# Sequence changes in a minibinder against prephenate dehydratase

The target was prephenate dehydratase from *Leifsonia xyli* subsp. *xyli*.

Target sequence: MELHNTVEDAVAALDNPGEAVMACAAYPALHNVVFQNLGTLTIVDAFLMPTHSMISATRPGTDPDDIVTYAAHPAPQSLVPKSAQWTPSTSKSQAASDCAEGRTDACITTSAAAERYGLVTIEDHGPVDMPFTLHAAPSSRHN

Starting binder sequence: NEVEIERVEIERYGDDYLRVTIEFSYGGRRYRLIVVLPADVDEEWIREMVPYFAERYARWLERQ

Predicted complex (target, then binder):
């Protein structure tokens, strides 16, 4: 069985009041998690967390006119130019590695990964703010 | 009171997610926080953010 119900499984694994689950709001079934656990869990905090900037990057010295292929994880695939060929990568770091090792001409990756692999920025798309929710047992001492 | 991180486990959870288990002490008690993240999140970022995630939970615990 595929483990597509990651937050649901984490919630089901909670067995004492000193445990909680924090979920990224991109989780598709977050609505169901909330309503299926009424009375046992509630959202007790919500916040934005900036991630590293998403960038388009290439090897130093690459002629922009020679860029045909982009390595990218499916999640930020929309940042790949429509005129380019998308080559799927398993992670943002793998996309940077694919570009650095010559498997593609460019990549969509994080600024941290690009720095690690010695890539240069084509375009900086900025940090991605990701919302998070904290799910914990309701307080019994509500005043 | 300070958050003391005692254990961090990062494991792939299917194709789409990472499961980060954070065990920490706060106020003389032990806690476990499970953070579910997209699979493409950089492990270096995760390690930087572990104390922040734990402190968000600890802050809520302090208000209880």
């Amino acid at each position: 069985m595929e483990l597509h119900n990651t937050v649901e499984d984490a919630v089901a694994a909670l067995d004492n009041p000193g445990e909680a689950v924090m979920a990224c709001a991109a989780y598709p079934a977050l609505h169901n998690v909330v309503f299926q656990n009424l009375g046992t869990l509630t959202i007790v905090d919500a916040f934005l967390m900036p991630t590293h900037s998403m960038i388009s990057a290439t090897r130093p010295g690459t002629d922009p006119d020679d860029i045909v292929t982009y390595a990218a994880h499916p999640a930020p695939q929309s940042l790949v130019p429509k005129s380019a060929q998308w080559t799927p990568s398993t992670s943002k770091s793998q996309a940077a590695s694919d570009c650095a090792e010559g498997r593609t001409d460019a990549c969509i990756t994080t600024s941290a990964a690009a720095e690690r692999y010695g890539l240069v920025t084509i375009e900086d798309h900025g940090p991605v703010d990701m919302p998070f929710t904290l799910h914990a047992a309701p307080s019994s001492r509500h005043n | 009171n300070e958050v003391e991180i005692e254990r961090v486990e990062i494991e792939r959870y299917g194709d789409d997610y990472l499961r980060v288990t954070i065990e920490f002490s706060y106020g003389g008690r032990r806690y476990r926080l499970i953070v579910v993240l997209p699979a493409d999140v950089d492990e270096e970022w995760i390690r930087e953010m572990v104390p922040y995630f734990a402190e968000r939970y600890a802050r809520w615990l302090e208000r209880q």

All structures, and the effect of every mutation on binding, were predicted by computation rather than measured.

## Step 1: V36L, F53K, R56N

With V36L, F53K and R56N, computed binding fell sharply. In the starting binder, Val36 lay against target Thr6 and Val7, Phe53 covered target Met22, Phe47, Met49 and Phe132, and Arg56 formed a salt bridge with target Asp45. The variant could not be placed reliably, so its contacts were unknown. Putting a charged lysine on that hydrophobic patch was a plausible cause, though not separable from the other mutations. The starting design remained the current lead.

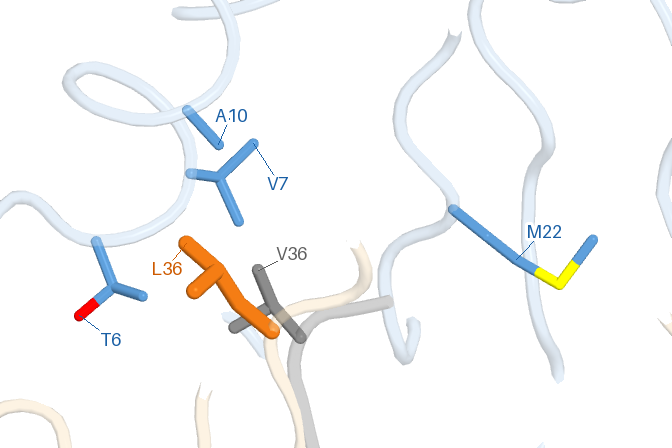
V36L overlaid on the earlier pose, with the old side chain in gray, the new one in orange, and target Thr6, Val7, Ala10 and Met22 in blue. The close-ups each come from a single predicted structure, whose polar contacts are dashed; the text follows the consensus of the predictions, so the two can differ.

## Step 2: D42T

D42T was expected to enhance affinity and became the current lead. In a binder loop, Asp42 had paired with target Arg116. Thr42 instead rested against target His52 and hydrogen-bonded to it through the backbone, while binder Val41 also reached that histidine. Binder Glu44 lost its own salt bridge to Arg116, suggesting that a close fit at His52 was worth more than those charge pairs.

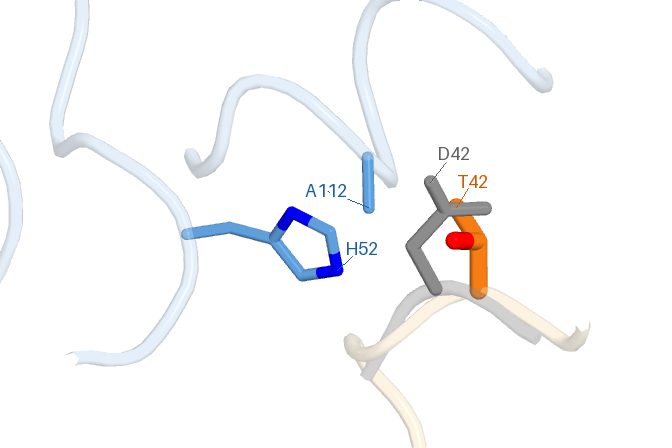
D42T near target His52 and Ala112, with the old binder overlaid on the new pose.

## Step 3: M49Q

M49Q left computed binding essentially unchanged and was not kept. On the binder's helix, both methionine and glutamine lay against the target's own Met49. Glutamine is more polar but similar in length, which apparently sufficed here.

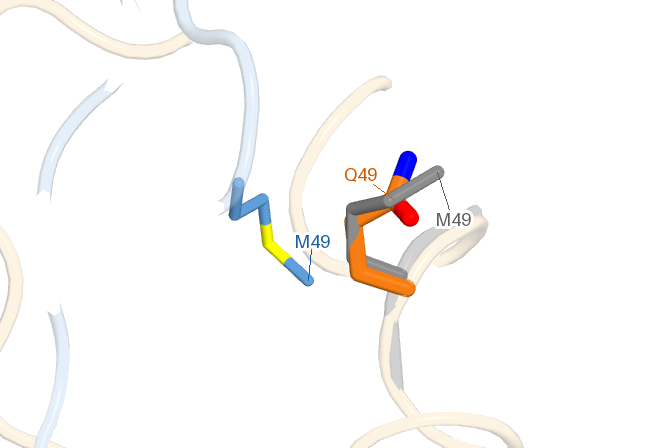
Binder mutation M49Q beside target Met49.

## Step 4: D40S, Y52V, F53M

The combination of D40S, Y52V and F53M made little difference to predicted affinity, and the current lead stood. Binder Ser40 gave up the salt bridge to target Lys92. Val52 only grazed target Met49, where tyrosine had covered both it and Phe47. Met53 also lost Phe47 but stayed against target Met22 and Met49. The patch seemed to tolerate smaller side chains that remained hydrophobic.

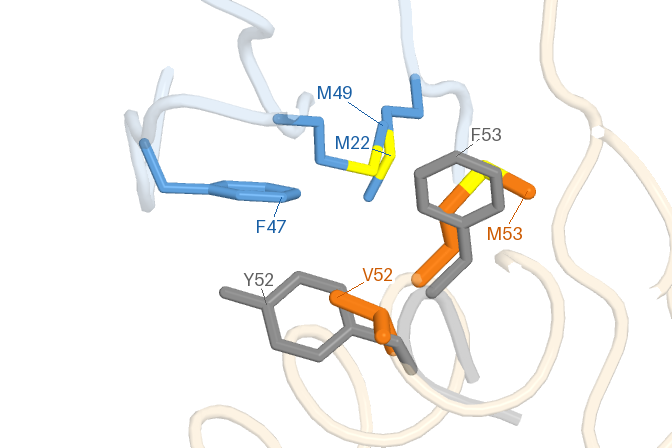
F53M and Y52V with target Met22, Phe47 and Met49.

## Step 5: G14R, Y57I

Computed binding went down with G14R and Y57I, which were discarded. Binder Tyr57 had hydrogen-bonded to the backbone of target Glu19 and leaned on Ala20 and Leu134. Isoleucine, shorter and without a hydroxyl, retained only Leu134. Arg14, in a binder loop, gained a salt bridge to target Glu2, so the losses at position 57 were the likelier explanation.

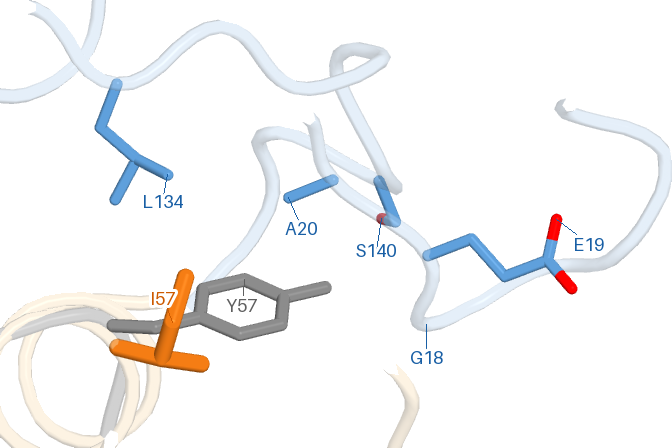
Y57I with target Gly18, Glu19, Ala20 and Leu134.

## Step 6: V36A

V36A had no appreciable effect on computed binding and was not adopted. Position 36 belonged to the binder's third strand, which paired with a target strand. Alanine lost valine's contacts with target Thr6 and Val7, but touched Ala23 and Tyr27 and made backbone hydrogen bonds with Met22 and Cys24. The preserved strand pairing probably made the smaller side chain acceptable.

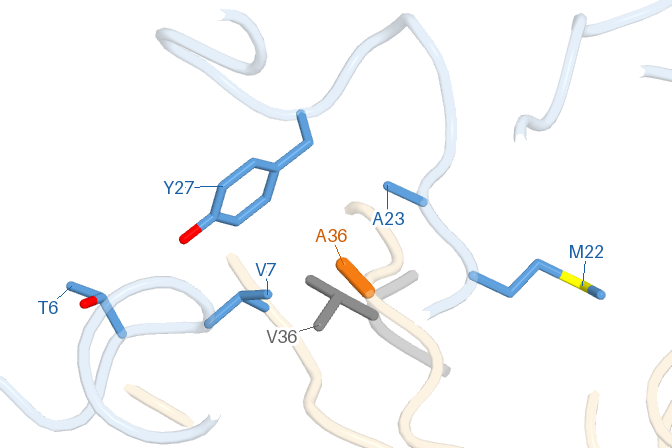
V36A among target Thr6, Val7, Met22, Ala23 and Tyr27.

## Step 7: L33K, T42S

Together, L33K and T42S were expected to reduce affinity, so neither was kept. Binder Leu33 had lain across target Ala20, Val21 and Met22, whereas lysine only brushed the stretch from Gly18 to Ala20. Neighboring binder Arg32 also lost its backbone hydrogen bond to Gly18. Ser42 still hydrogen-bonded to target His52, though without threonine's packing. A charge on the paired strand's hydrophobic face was probably the greater cost.

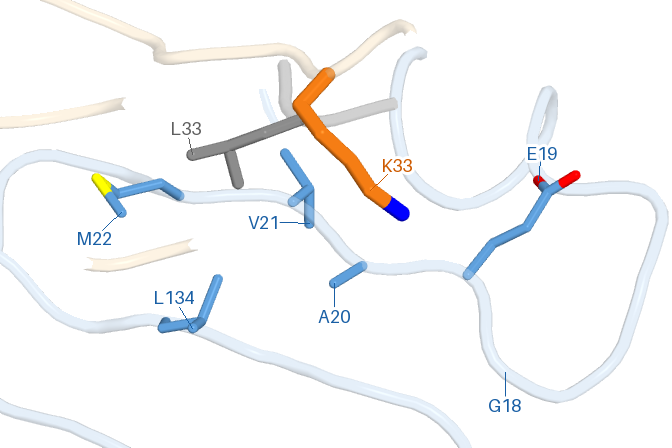
L33K alongside target Gly18 through Met22 and Leu134.

## Step 8: Y17V, R19H, V41L

Predicted affinity held about level with Y17V, R19H and V41L, leaving the current lead in place. On the binder's second strand, Val17 lost tyrosine's contacts with target Leu3 and Tyr27. His19, replacing an arginine with no persistent contact, touched target Ala10 and hydrogen-bonded to the Thr6 backbone. Binder Leu41 met target Thr51 rather than His52. Gains and losses may have cancelled.

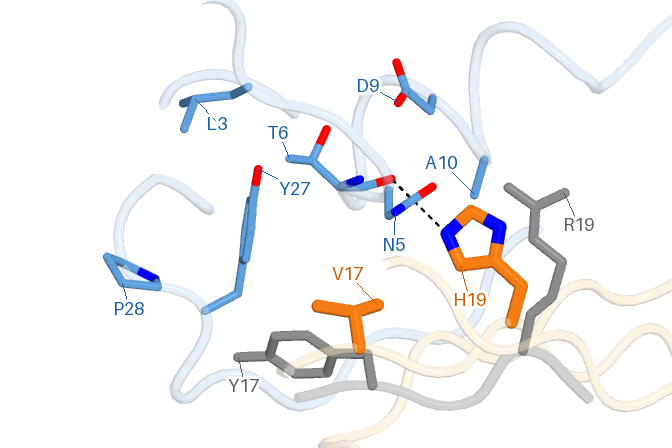
Y17V and R19H near target Leu3, Thr6, Ala10 and Tyr27.

## Step 9: Y13K, Y17W

Y13K and Y17W raised computed binding, and this variant became the current lead. Binder Lys13 touched target Thr6, as tyrosine had. Binder Trp17 gave up target Leu3 but spread over Thr6, Cys24, Ala26, Tyr27 and Pro28. Broad indole rings fit well against aromatic and proline rings, making tryptophan the likelier contributor, although it was not tested alone.

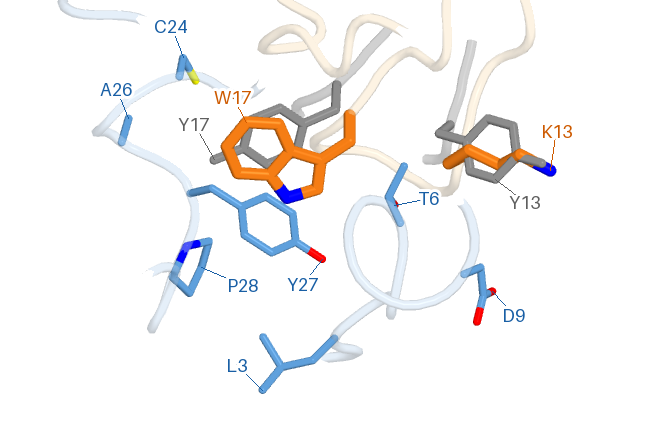
Y17W and Y13K with target Thr6, Cys24, Ala26, Tyr27 and Pro28.

## Step 10: V41L, R59N, W60F

V41L, R59N and W60F were expected to enhance affinity, and all were carried into the current lead. Binder Leu41 again traded target His52 for Thr51. Position 59 made no lasting contact before or after, and Phe60 occupied the same site as tryptophan, against target Val44 and Ala136. These contacts did not explain the gain.

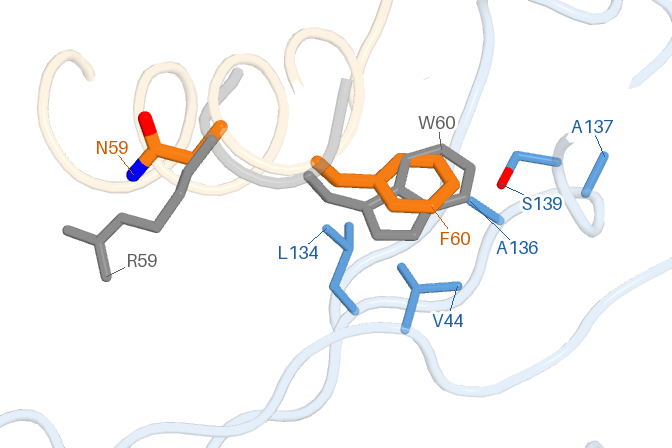
W60F and R59N near target Val44, Leu134 and Ala136.

## Step 11: D40N, Y57A

D40N with Y57A lowered computed binding and was set aside. Neutral Asn40 could not keep the binder's salt bridge to target Lys92. Ala57 still touched target Leu134 but lost Gly18, Glu19 and Ala20, along with the hydrogen bond to the Glu19 backbone. Since that salt bridge had been lost without a net penalty in step 4, removing the tyrosine probably mattered more.

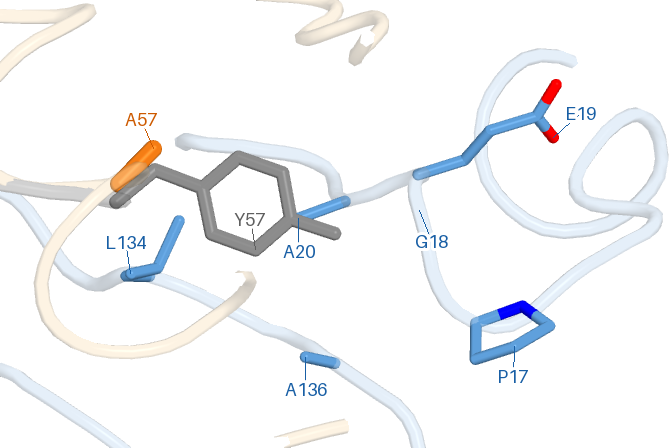
Y57A with target Gly18, Glu19, Ala20 and Leu134.

## Step 12: Y31H, I34T

Computed binding barely moved with Y31H and I34T, and the current lead was retained. Binder His31 hydrogen-bonded to the backbone of target Gly18, where tyrosine had simply rested. Binder Thr34 preserved isoleucine's contact with target Ala10 and its backbone hydrogen bonds with Ala20 and Met22. Both residues are beta-branched and favor strands, which may explain the tolerance.

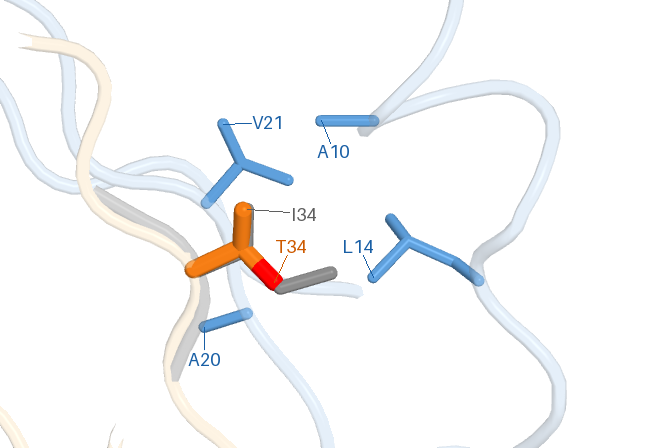
I34T beside target Ala10, Leu14, Ala20 and Val21.

## Step 13: V35M, D40N, R56I

A drop in predicted affinity followed V35M, D40N and R56I, and the variant was dropped. Binder Met35 touched target Met22, as valine had. Ile56 lay against target Met22 and Phe47 but forfeited arginine's salt bridge to Asp45. Asn40 exchanged target Lys92 for hydrogen bonds to His52, while binder Thr42 lost its hold on that histidine and Trp45 lost its hydrogen bond to the target Pro50 backbone. Either the missing charge pair or the altered loop contacts could have been responsible.

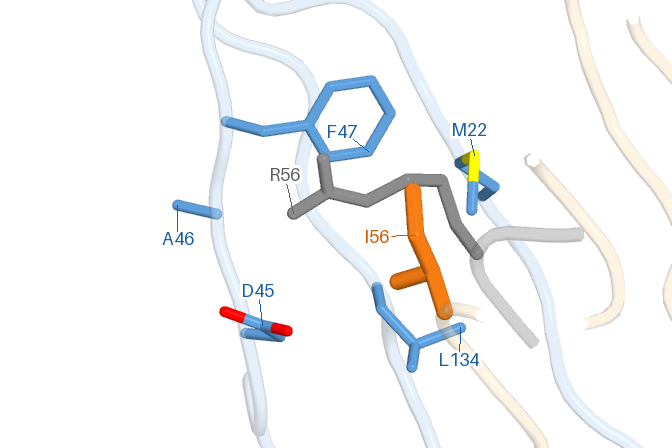
R56I with target Met22, Asp45 and Phe47.

## Step 14: R19E, T42D, Y57F

R19E, T42D and Y57F were expected to reduce affinity and were not carried forward. Binder position 19 remained only marginally in contact. Asp42 returned to target Arg116 and abandoned His52, reversing the favorable change of step 2. Phe57 kept all of tyrosine's packing but lacked the hydroxyl to bond with the target Glu19 backbone. The reversal alone might have accounted for the decline, leaving the hydroxyl's value uncertain.

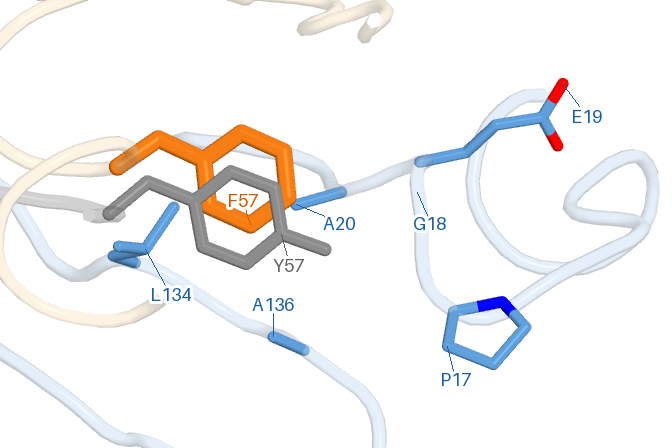
Y57F with target Gly18, Glu19, Ala20 and Leu134.

## Step 15: G27R

G27R was about neutral for computed binding and was not kept. Neither glycine nor arginine made a sustained target contact from this binder loop, so the added charge apparently had nothing to act on.

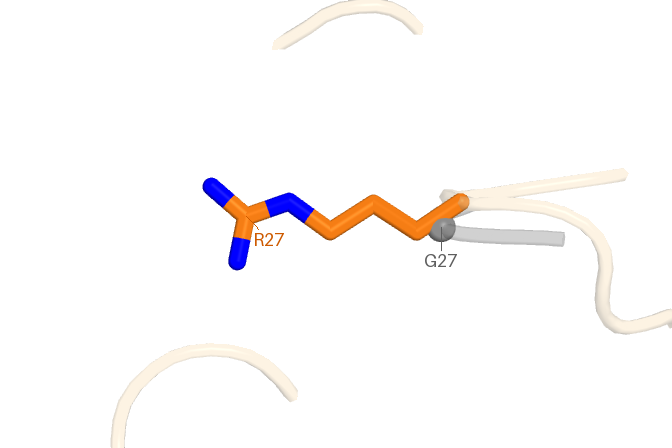
G27R, with no target residue close enough to be drawn.

## Step 16: V36D, Q64S

Computed binding declined with V36D and Q64S, so the current lead stayed. Binder Asp36 kept target Val7 and the backbone bond to Met22 but lost Thr6 and Tyr27, and binder Lys13 and Trp17 also came away from Thr6. At the binder's C-terminus, Ser64 lost glutamine's hydrogen bond to target Ser139. Given that alanine had been tolerated at position 36, charge seemed a likelier problem there than lost packing.

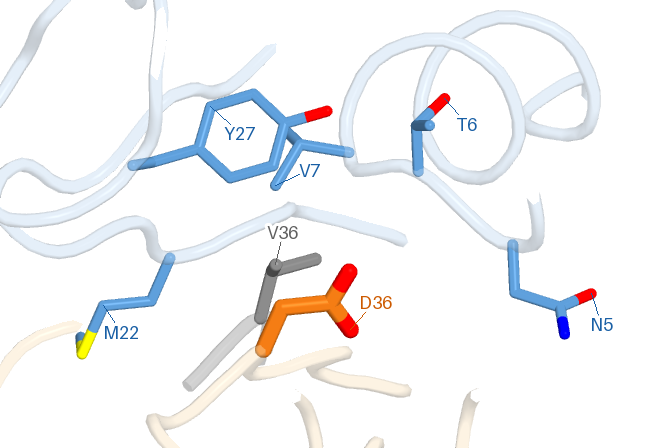
V36D among target Thr6, Val7, Met22 and Tyr27.

## Step 17: W17Y, L37S, F60D

W17Y, L37S and F60D brought predicted affinity down and were rejected. Binder Tyr17 reached only target Tyr27, a fraction of the surface tryptophan had covered. Ser37 lost leucine's contact with target Phe132, and Asp60 lost Ala136 while placing a charge against Val44. Each mutation removed hydrophobic contact, and none could be singled out.

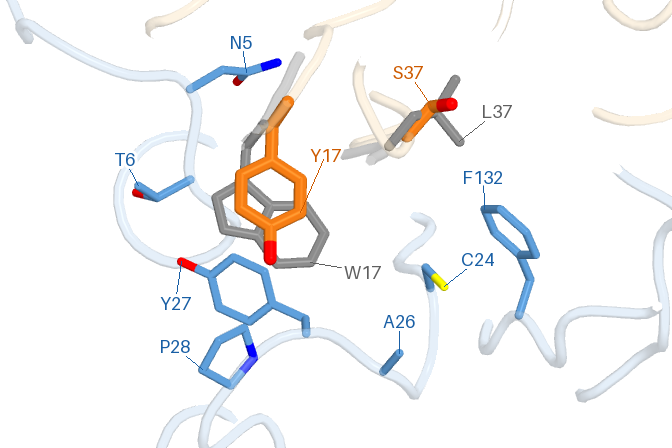
W17Y and L37S with target Thr6, Cys24, Ala26, Tyr27, Pro28 and Phe132.

## Step 18: R19N, Y31N, L41H

With R19N, Y31N and L41H, computed binding went down, and the current lead was unchanged. Binder Asn19 stayed peripheral, and Asn31 only skimmed target Gly18. His41 touched both target Thr51 and His52, but binder Thr42 no longer packed against His52, and Trp17 lost target Thr6 and Cys24. These indirect losses may have contributed.

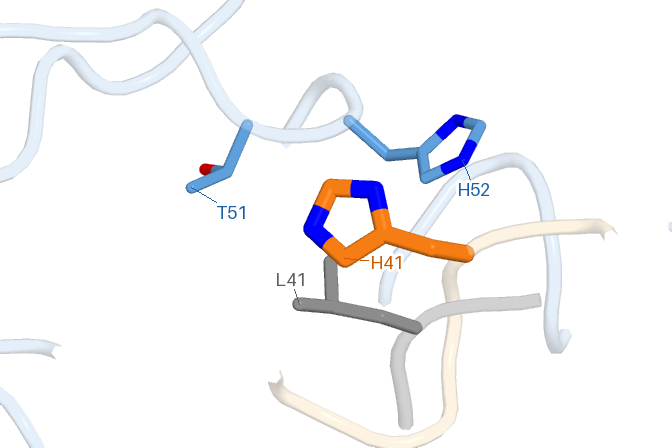
L41H beside target Thr51 and His52.

## The resulting design

The best design was the one from step 10, carrying Y13K, Y17W, V41L, D42T, R59N and W60F. Its interface was modelled with confidence, and its computed binding was far above that of the starting design.

Final binder sequence: NEVEIERVEIERKGDDWLRVTIEFSYGGRRYRLIVVLPADLTEEWIREMVPYFAERYANFLERQ

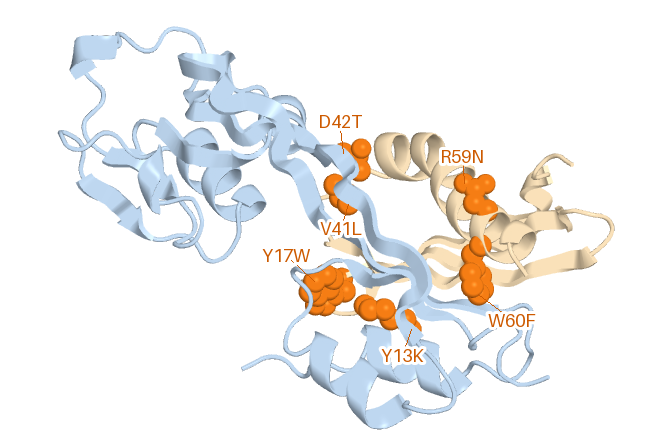
The final complex, with the target in pale blue, the binder in pale orange, and side chains that differ from the start as orange spheres.

## What the predictions favored

The predictions favored a binder strand whose residues 32, 34 and 36 paired through the backbone with target Gly18, Ala20 and Met22. Threonine was tolerated at binder position 34 and alanine at 36. Hydrophobic Leu33, Val35 and Leu37 covered target Ala20 through Met22 and Phe132.

Beside that strand, the preferred design placed a large aromatic, Trp17, over target Cys24, Ala26, Tyr27 and Pro28. The best-isolated gain was a small neutral threonine at binder position 42, against target His52, in place of an aspartate paired with Arg116.

On the binder helix, the predictions favored hydrophobic residues at 53, facing target Met22 and Met49, and at 60, facing Val44 and Ala136. Trp45 lay across target Met49 through His52 but was never varied. Every variant that replaced binder Tyr57, which bonded to the target Glu19 backbone, or Arg56, which paired with target Asp45, had lower computed binding, though always alongside other mutations. Binder positions 27, 49 and 52 appeared more forgiving.

With the same caveat about combined mutations, the predictions argued against charged side chains at binder positions 33, 36, 53 and 60, and against trading hydrophobic coverage or the His52 contact for polar groups elsewhere.